# Notebook: a nanobody against a YCII-related protein

A proline marks this site: rigid and nonpolar, it follows a tyrosine and a glycine at the end of a strand, with a leucine close behind. The protein carrying it is the target, a YCII-related domain-containing protein from Chryseolinea. The binder is a nanobody of 120 residues. Every structure and every verdict on binding below is computed from a modelled interface, and nothing has been measured.

Target sequence: MDKKYFVMKLIPPRADFALTMSDAERNVMLQHIEYWKPSLENGKLLVYGPVLDPKGVWGLAIVCVESEDEARALMSKDPALTINTYEMYPMRASVKQ

Starting binder: QVQLQESGGGLVQAGGSLRLSCAASGSTFFMFLMGWYRQAPGKQRELLASILLNGATKYADSVKDRFTISRDNAKNTVYLQINSLKPEDTAVYYCNSQAWWSSDGQYDYWGQGTQVTVSS

Modelled complex:
């Protein structure tokens, strides 16, 4: 099967979220990081991390999966969704080796 | 793995100043979000100031006119300048780092703390 690439944008509830997280929000974001760890280890998650956008920090994830349904399943199970929202788009990718 | 070491605490007279330092060390390290907290005996740990990798900062209202957070990314160090100290500022001061990525699976790091004691 051909690999399919998707970009995911994790949008915080407010522009200064990273600087102003409550303890509860901080705990959700720690669960979010743990949630993606297996996908990073198995190679489905190619890149993820916070983007230091001057308008406010937001989260980036790029996945390489077999289908759009697989990408949506990964996204929908992320604990971050209790306080954040996602946008997801198909993309074409040139990846190293 | 990331290790944080605070220094610069001590005994100081009311009205005085201290500069606290938090040196970060480890194999692969990205100090995305750094914070300074304090905890007085019998009280909850309190966030005082936070700073992002790009230098953006936020302060608790209780300290915003007296405390300044800064960072030196070349030295992997974060500072808290604490001025016009009052006896109620007496506490253990902790540095925190929330890493976005870690090869050892740990994303939340705390130092052991440095004691600040303000005499009247």

Binder residues are counted straight along the chain, not by an antibody scheme. In the starting model, the binder's Trp100 covers the target's Tyr48, Gly49 and Pro50, while its Phe32 rests against Pro50 and Leu52. Beside this nonpolar patch lies a charged region, where the binder's Lys58 pairs with the target's Asp16 and its Asp108 with the target's Arg26. Each round tests replacements on the template, the best design so far.

## Round 1: tyrosine in place of Asp108

Asp108, in CDR3, forms a salt bridge with the target's Arg26 and also touches Leu30. In the variant with tyrosine here, the binder's predicted hold on the target is essentially unchanged, and the template stays as it is. Tyr108 makes no steady contact. Elsewhere, the binder's Leu52 reaches Ala18 and its Trp101 reaches Ile33 and Lys37, which may offset the lost charge pairing.

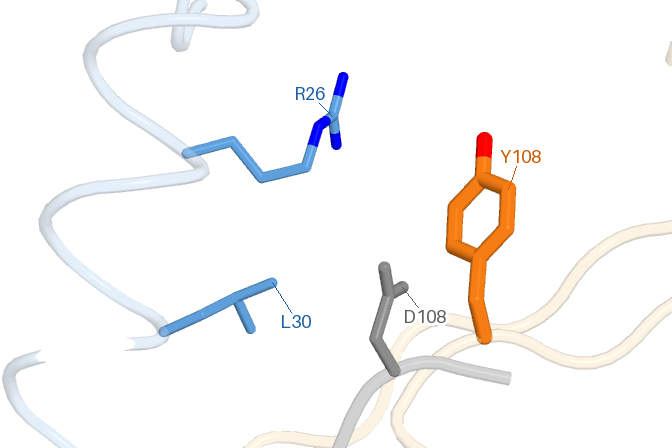
Tyrosine in place of Asp108, near the target's Arg26 and Leu30; old side chain gray, new one orange, target residues blue. These views use one predicted model apiece and draw its polar contacts as dashes; a bond that most other predictions lack is treated as absent in the text.

## Round 2: proline in place of Leu33, isoleucine in place of Leu52

Leu33, in CDR1, only grazes the target's Ala18 and Met21. The binder's Leu52, in CDR2, lies against Leu19 and Val57. Record: substitution set Leu33 to proline, Leu52 to isoleucine; standing against the template: predicted to underperform it by a large margin. The template is kept. The model gives no dependable placement for either new residue, so the contacts cannot explain the loss or divide it between the two.

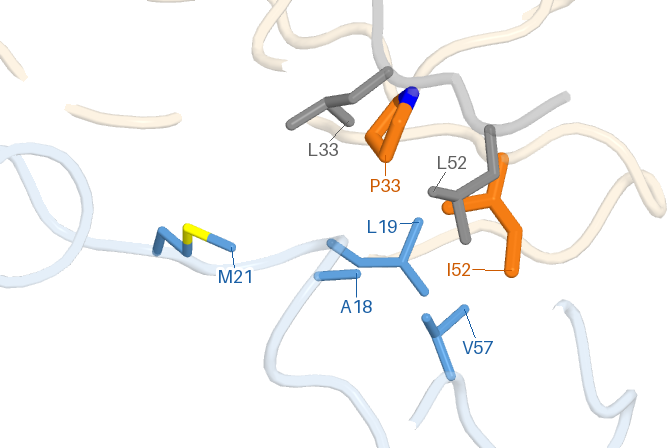
Proline in place of Leu33 and isoleucine in place of Leu52, with the target's Ala18, Leu19, Met21 and Val57.

## Round 3: glutamate in place of Leu33, glycine in place of Leu53

Leu33 is again the lightly placed residue near Ala18 and Met21; Leu53, in CDR2, touches the target's Leu52. Glutamate at 33 with glycine at 53 / the target: strongly unfavorable, as predicted. The template stands. The new residues have no trustworthy pose. A likely reason is that the pair puts a negative charge near nonpolar residues and removes a nonpolar side chain, though neither effect is isolated.

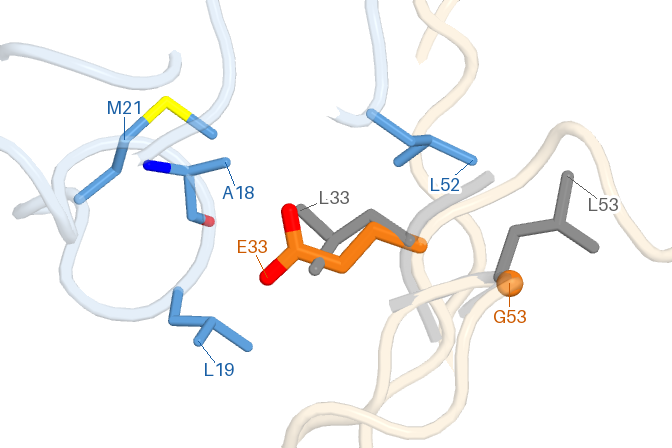
Glutamate in place of Leu33 and glycine in place of Leu53, laid onto the earlier design's pose, with the target's Ala18, Leu19, Met21 and Leu52.

## Round 4: valine in place of Phe32, aspartate in place of Asn54

Phe32, in CDR1, covers the target's Pro50 and Leu52, and Asn54, in CDR2, also meets Leu52. Within the binder, this double change is predicted to decrease affinity for the target, plainly rather than drastically. The template is retained. Neither new side chain is placed reliably. Valine is smaller than phenylalanine and has no aromatic ring, which may leave the patch poorly covered, but aspartate could contribute too.

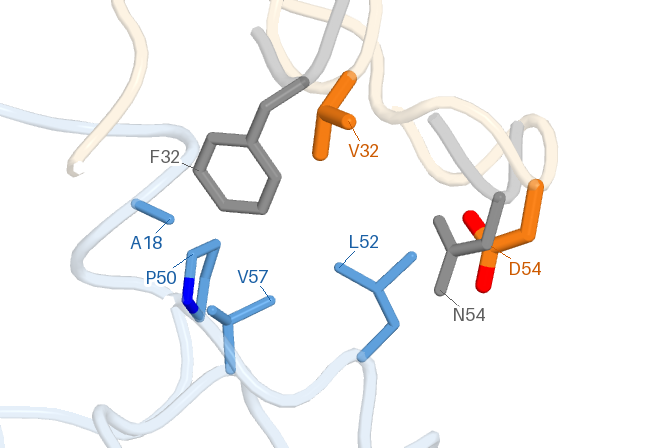
Valine in place of Phe32 and aspartate in place of Asn54, with the target's Ala18, Pro50, Leu52 and Val57.

## Round 5: histidine in place of Ala56, isoleucine in place of Lys58

Ala56 sits close to the target's Leu19 with little real contact. Lys58, also in CDR2, pairs with Asp16 and lies along Leu19 and Thr20. It is histidine at 56 with isoleucine at 58 that is being evaluated, and the resulting binder is predicted to be far looser than the template, which remains in place. No reliable new contacts can be read. Isoleucine carries no charge to pair with Asp16, a probable part of the loss, but histidine's share is unknown.

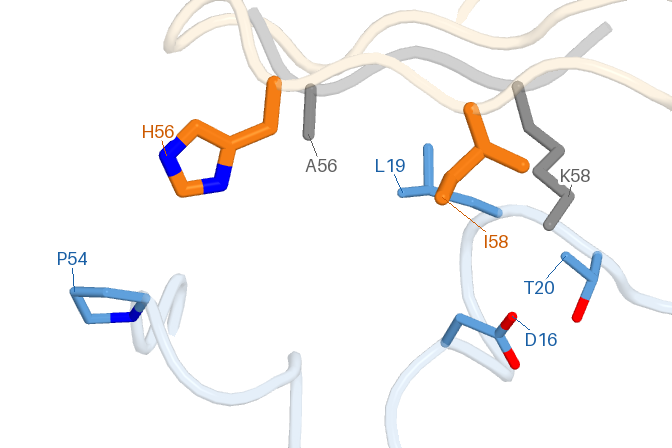
Histidine in place of Ala56 and isoleucine in place of Lys58, with the target's Asp16, Leu19, Thr20 and Pro54.

## Round 6: valine in place of Phe32

This round takes the valine of Round 4 alone, at the residue that covers Pro50 and Leu52. In the valine variant, the binder's predicted hold on the target is far weaker, and the template is unchanged. The pose is again uncertain. With no second edit to share the blame, the loss belongs to valine, probably because it offers too little nonpolar surface and no ring.

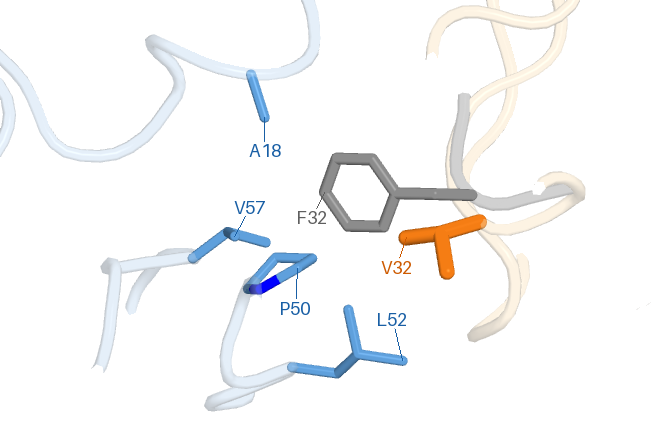
Valine in place of Phe32, with the target's Ala18, Pro50, Leu52 and Val57.

## Round 7: tyrosine in place of Trp101

Trp101, in CDR3, rests on the target's Leu40. Record: substitution Trp101 to tyrosine; standing against the template: predicted to outperform it. Tyr101 is carried forward. Oddly, the new side chain makes no steady contact in this model, while the binder's Trp110 moves against Arg26. The contacts do not account for the gain.

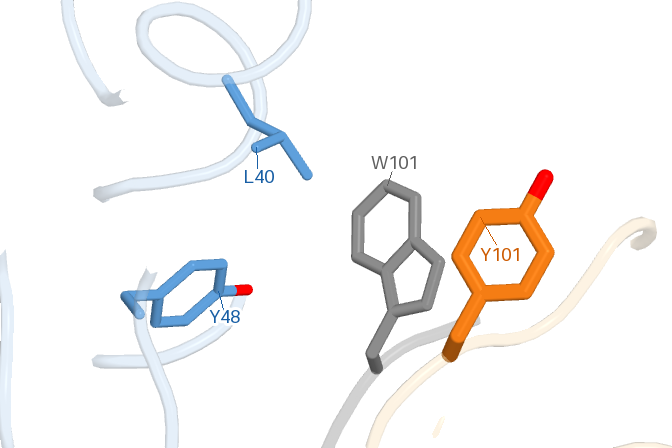
Tyrosine in place of Trp101, with the target's Leu40 and Tyr48.

## Round 8: leucine in place of Phe32

Phe32 still covers Pro50 and Leu52 of the target. Leucine at 32 / the target: strongly unfavorable, by prediction. The template holds. Leucine has no dependable pose here. It is nonpolar and larger than valine, yet it also fails, which suggests that an aromatic ring matters at this position.

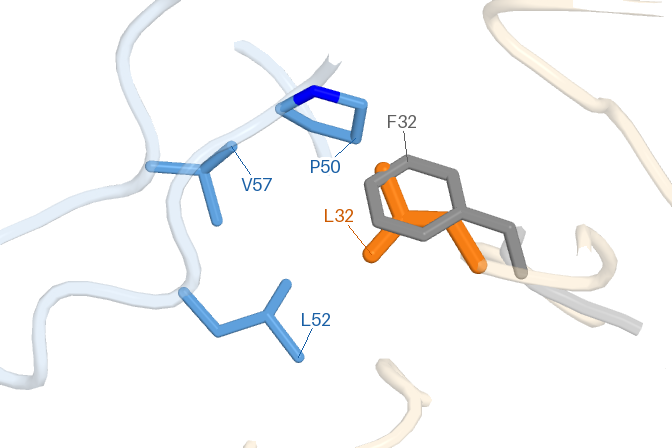
Leucine in place of Phe32, with the target's Pro50, Leu52 and Val57.

## Round 9: aspartate in place of Phe29, tryptophan in place of Phe32

Phe29, in CDR1, makes no steady contact with the target; Phe32 holds its usual place on Pro50 and Leu52. Within the binder, this pair of changes is predicted to increase affinity for the target. Asp29 and Trp32 both join the template. Asp29 still touches nothing steadily, whereas Trp32 keeps the old contacts and adds Ala18 and Val57. Its larger aromatic surface is a plausible reason, although aspartate's part is not separated.

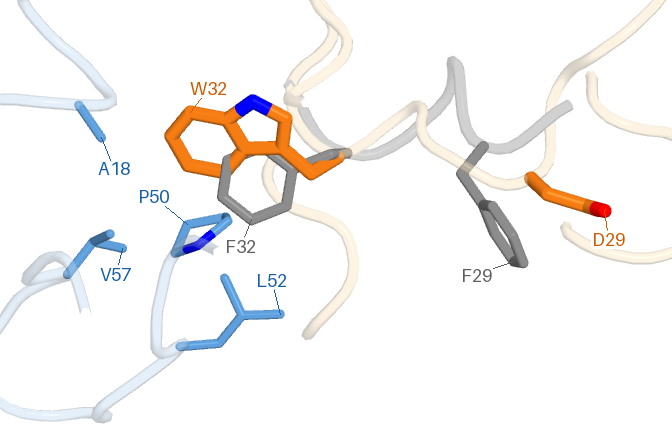
Aspartate in place of Phe29 and tryptophan in place of Phe32, with the target's Ala18, Pro50, Leu52 and Val57.

## Round 10: phenylalanine in place of Trp32, Trp100 and Tyr101, alanine in place of Leu33

Trp32 spans Ala18, Pro50, Leu52 and Val57, and Leu33 touches Ala18. Trp100 covers Tyr48, Gly49 and Pro50; Tyr101 meets Leu40 and hydrogen-bonds to Glu41. It is this set of four that is being evaluated, and the resulting binder is predicted to be looser than the template, which stays. Phe32 and Phe100 each keep only Pro50, Ala33 has little contact, and Phe101 keeps Leu40 without the hydrogen bond. Smaller side chains probably cover less of the patch, but the four are not separated.

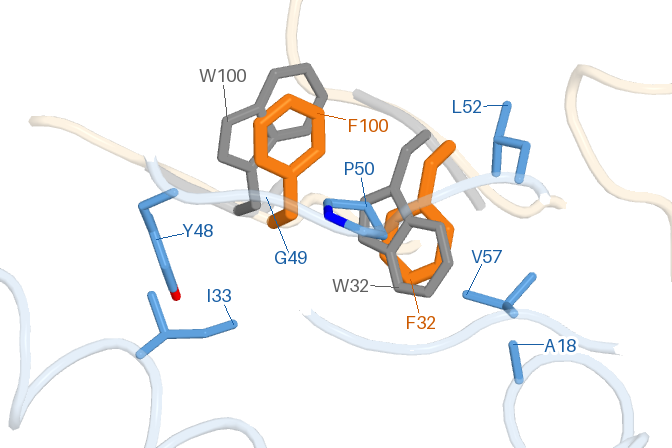
Phenylalanine in place of Trp32 and Trp100, with the target's Ala18, Ile33, Tyr48, Gly49, Pro50, Leu52 and Val57.

## Round 11: phenylalanine in place of Met31, isoleucine in place of Leu53, proline in place of Ala99, arginine in place of Ser103

Met31 has no steady contact, Leu53 touches the target's Leu52, and Ala99 is only near Ile33. Ser103 hydrogen-bonds to Lys37 through its backbone. In the variant with all four changes, the binder's predicted hold on the target is stronger, and the whole set enters the template. Ile53 keeps Leu52, Phe31 remains free, and Pro99 and Arg103 make only slight contact. Trp100 now also reaches Ile33, and Gln98 reaches Arg26, but Trp32 leaves Ala18. The contacts give no clear reason, and no single edit earns the credit.

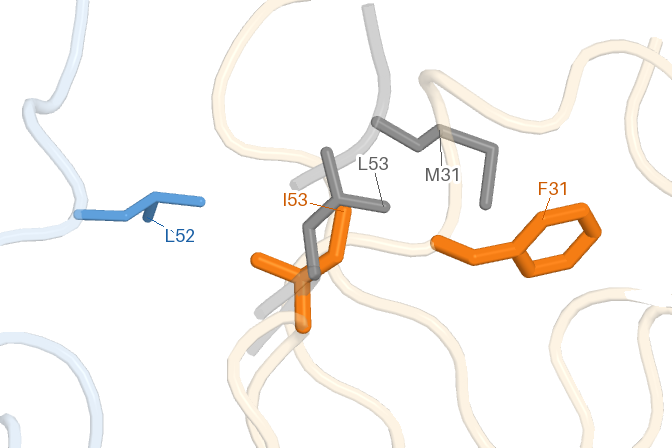
Isoleucine in place of Leu53 and phenylalanine in place of Met31, with the target's Leu52.

## Round 12: serine in place of Phe30, aspartate in place of Phe31, phenylalanine in place of Trp32, tyrosine in place of Trp100

Phe30 and Phe31 touch nothing steadily. Trp32 covers Pro50, Leu52 and Val57, and Trp100 covers Ile33, Gly49 and Pro50. Record: this set of four; standing against the template: predicted to underperform it by far. The template is kept. Phe32 retains only Pro50, Tyr100 loses Ile33, and Asp108 loses its salt bridge with Arg26. Reduced aromatic surface is a likely factor, shared among edits that cannot be separated.

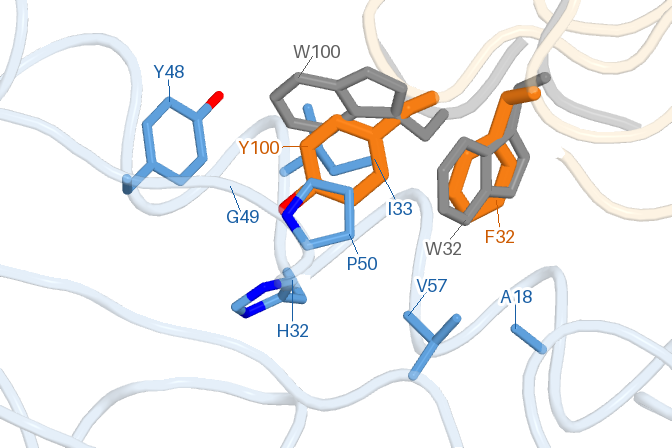
Tyrosine in place of Trp100 and phenylalanine in place of Trp32, with the target's Ala18, His32, Ile33, Tyr48, Gly49, Pro50 and Val57.

## Round 13: tyrosine in place of Thr57, glutamine in place of Trp100, lysine in place of Ser102, tryptophan in place of Tyr107

Thr57 is merely near Leu19, and Trp100 covers Ile33, Gly49 and Pro50. Ser102 hydrogen-bonds to Lys37 through its backbone; Tyr107 does the same to Arg26, touches Leu30 and hydrogen-bonds to Glu34. These four together / the target: strongly unfavorable, in prediction. The template remains. The binder shifts, Gln100 and Lys102 lose steady contact, and Trp107 meets only Ile33. Polar glutamine is probably a poor substitute for tryptophan on a nonpolar patch, though the other edits may matter as much.

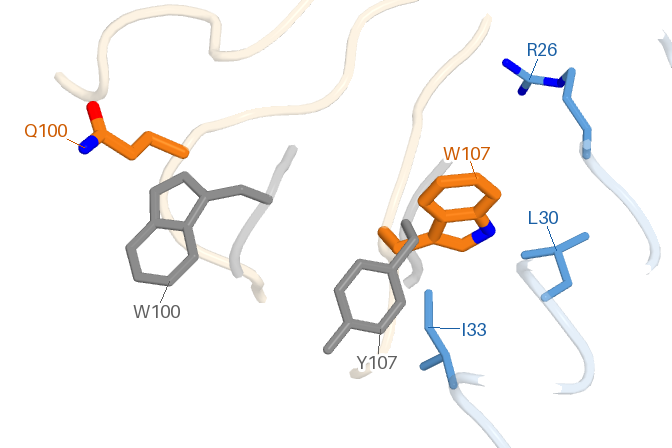
Tryptophan in place of Tyr107 and glutamine in place of Trp100, the old binder laid onto the new pose, with the target's Arg26, Leu30 and Ile33.

## Round 14: leucine in place of Ile53, valine in place of Asn54, glutamine in place of Thr57, serine in place of Arg103

Ile53 touches the target's Leu52. Asn54, Thr57 and Arg103 lie near Val57, Leu19 and Lys37 in turn, with little contact. Within the binder, these four changes are predicted to decrease affinity for the target sharply, so the template stays. Leu53 keeps Leu52 and Val54 gains it, while Tyr101 loses Ile33. The contacts do not explain so large a drop.

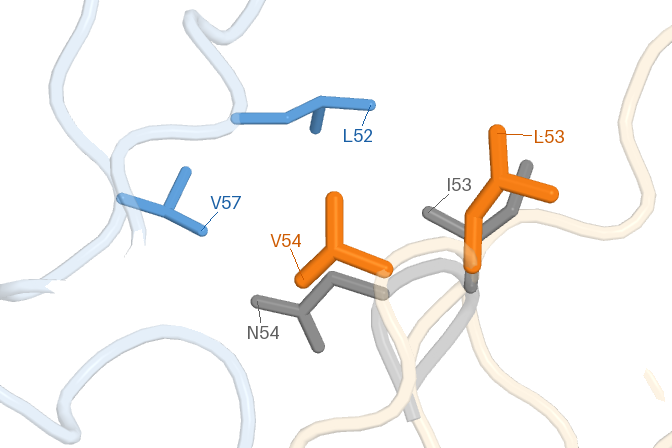
Leucine in place of Ile53 and valine in place of Asn54, with the target's Leu52 and Val57.

## Round 15: valine in place of Ala56, glutamine in place of Arg103

Ala56 is close to Leu19 and Arg103 to Lys37, neither with much contact. It is this pair that is being evaluated, and the resulting binder is predicted to be far looser than the template, which is retained. Val56 now rests firmly on Leu19, Gln103 stays marginal, and Trp100 loses Ile33. That lost contact may contribute, but it hardly explains the size of the fall.

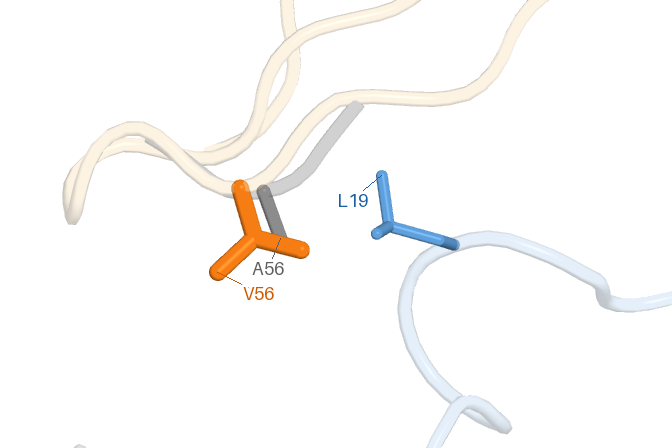
Valine in place of Ala56, with the target's Leu19.

## Round 16: tryptophan in place of Tyr101, aspartate in place of Tyr107

Tyr101 now touches Ile33, Lys37 and Tyr48. Tyr107 contacts Leu30, hydrogen-bonds to Glu34 and reaches Arg26 through its backbone. In this double variant, the binder's predicted hold on the target is far weaker, and the template stands. Trp101 keeps only Ile33, and Asp107 is left with a faint contact to Arg26. Aspartate's negative charge probably sits badly near Glu34, but tryptophan may share the blame.

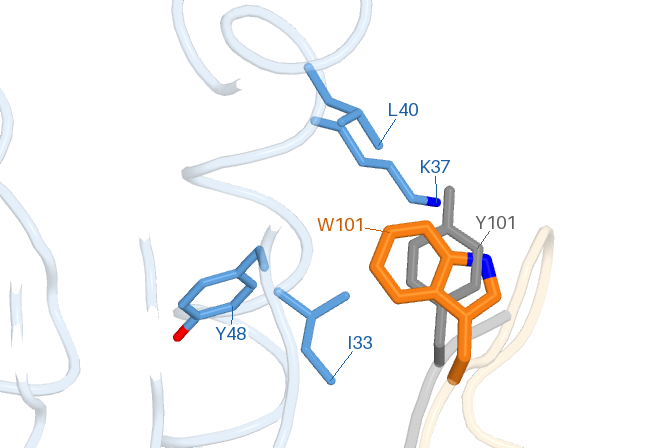
Tryptophan in place of Tyr101, with the target's Ile33, Lys37, Leu40 and Tyr48.

## Round 17: threonine in place of Ser50, asparagine in place of Ile53, tryptophan in place of Tyr101, asparagine in place of Arg103

Ser50 is near Leu19, Ile53 touches the target's Leu52, Tyr101 meets Ile33, Lys37 and Tyr48, and Arg103 is near Lys37. Record: this set of four; standing against the template: predicted to underperform it by a large margin. The template is unchanged. Thr50 gains contact with Leu19 and a hydrogen bond to its backbone, but Asn53 and Trp101 keep only traces of contact and Asn103 has none. Polar asparagine likely suits Leu52 poorly, one possible cause among several.

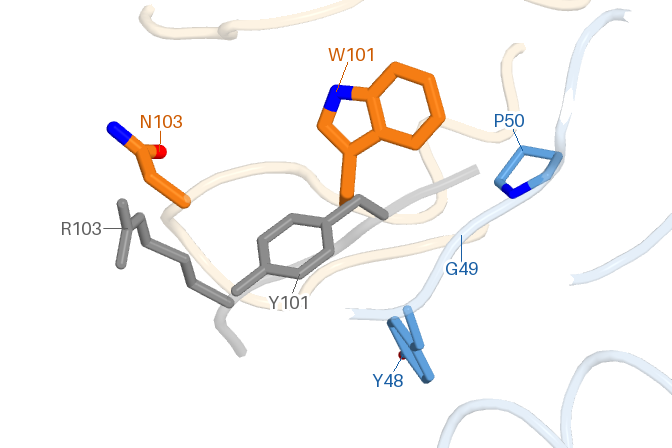
Tryptophan in place of Tyr101 and asparagine in place of Arg103, the old binder laid onto the new pose, with the target's Tyr48, Gly49 and Pro50.

## Round 18: leucine in place of Gln98

Gln98, in CDR3, lies against the target's Arg26. Leucine at 98 / the target: unfavorable, the prediction says, plainly but not drastically. The template is kept. Leu98 turns to Leu30 instead, while Ile53 loses the target's Leu52 and Trp100 loses Ile33. Nonpolar leucine is probably a poorer partner for charged Arg26 than polar glutamine.

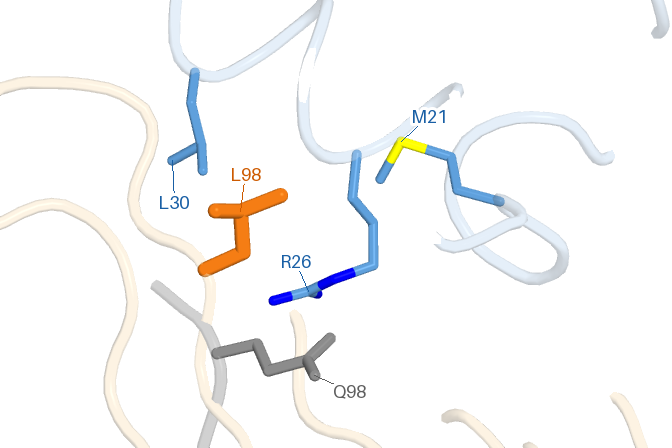
Leucine in place of Gln98, with the target's Met21, Arg26 and Leu30.

## The design that stands

The best design overall is the one from Round 11, predicted to bind far better than the starting binder. It combines Asp29, Phe31, Trp32, Ile53, Pro99, Tyr101 and Arg103.

Final binder: QVQLQESGGGLVQAGGSLRLSCAASGSTDFFWLMGWYRQAPGKQRELLASILINGATKYADSVKDRFTISRDNAKNTVYLQINSLKPEDTAVYYCNSQPWYSRDGQYDYWGQGTQVTVSS

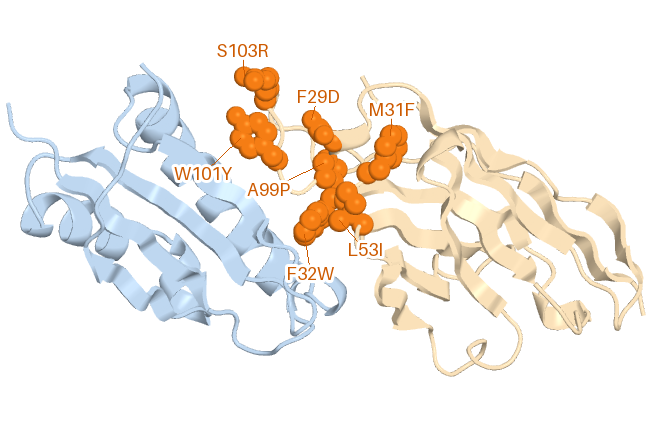
The whole final complex, target pale blue and binder pale orange, with side chains that differ from the start as orange spheres.

## What this target wants from a binder

The predictions favor broad aromatic cover over the target's Pro50 and its neighbors. At binder position 32, valine and leucine each fail alone, phenylalanine serves at the start, and tryptophan appears in a winning pair. Position 100 seems to want tryptophan too: phenylalanine, tyrosine and glutamine all appear in losing sets, though never alone. At 53, a nonpolar side chain against the target's Leu52 looks sensible, but isoleucine's advantage over leucine is not isolated.

Around the charged and polar residues, the choice is finer. Tyrosine at 101 beats tryptophan in a direct test, and glutamine at 98 beats leucine. Tyrosine at 107 is best kept, since tryptophan and aspartate both occur in losing groups. Lysine at 58 suits Asp16 and Leu19, with support only from a paired edit. Asp108's salt bridge with Arg26 looks less essential, because tyrosine there does about as well in the starting design.

What to avoid, on these predictions, is a small or non-aromatic side chain at 32, and probably proline, glutamate or alanine at 33. An added contact is no guarantee either: valine at 56 gains Leu19 in a pair that still loses badly.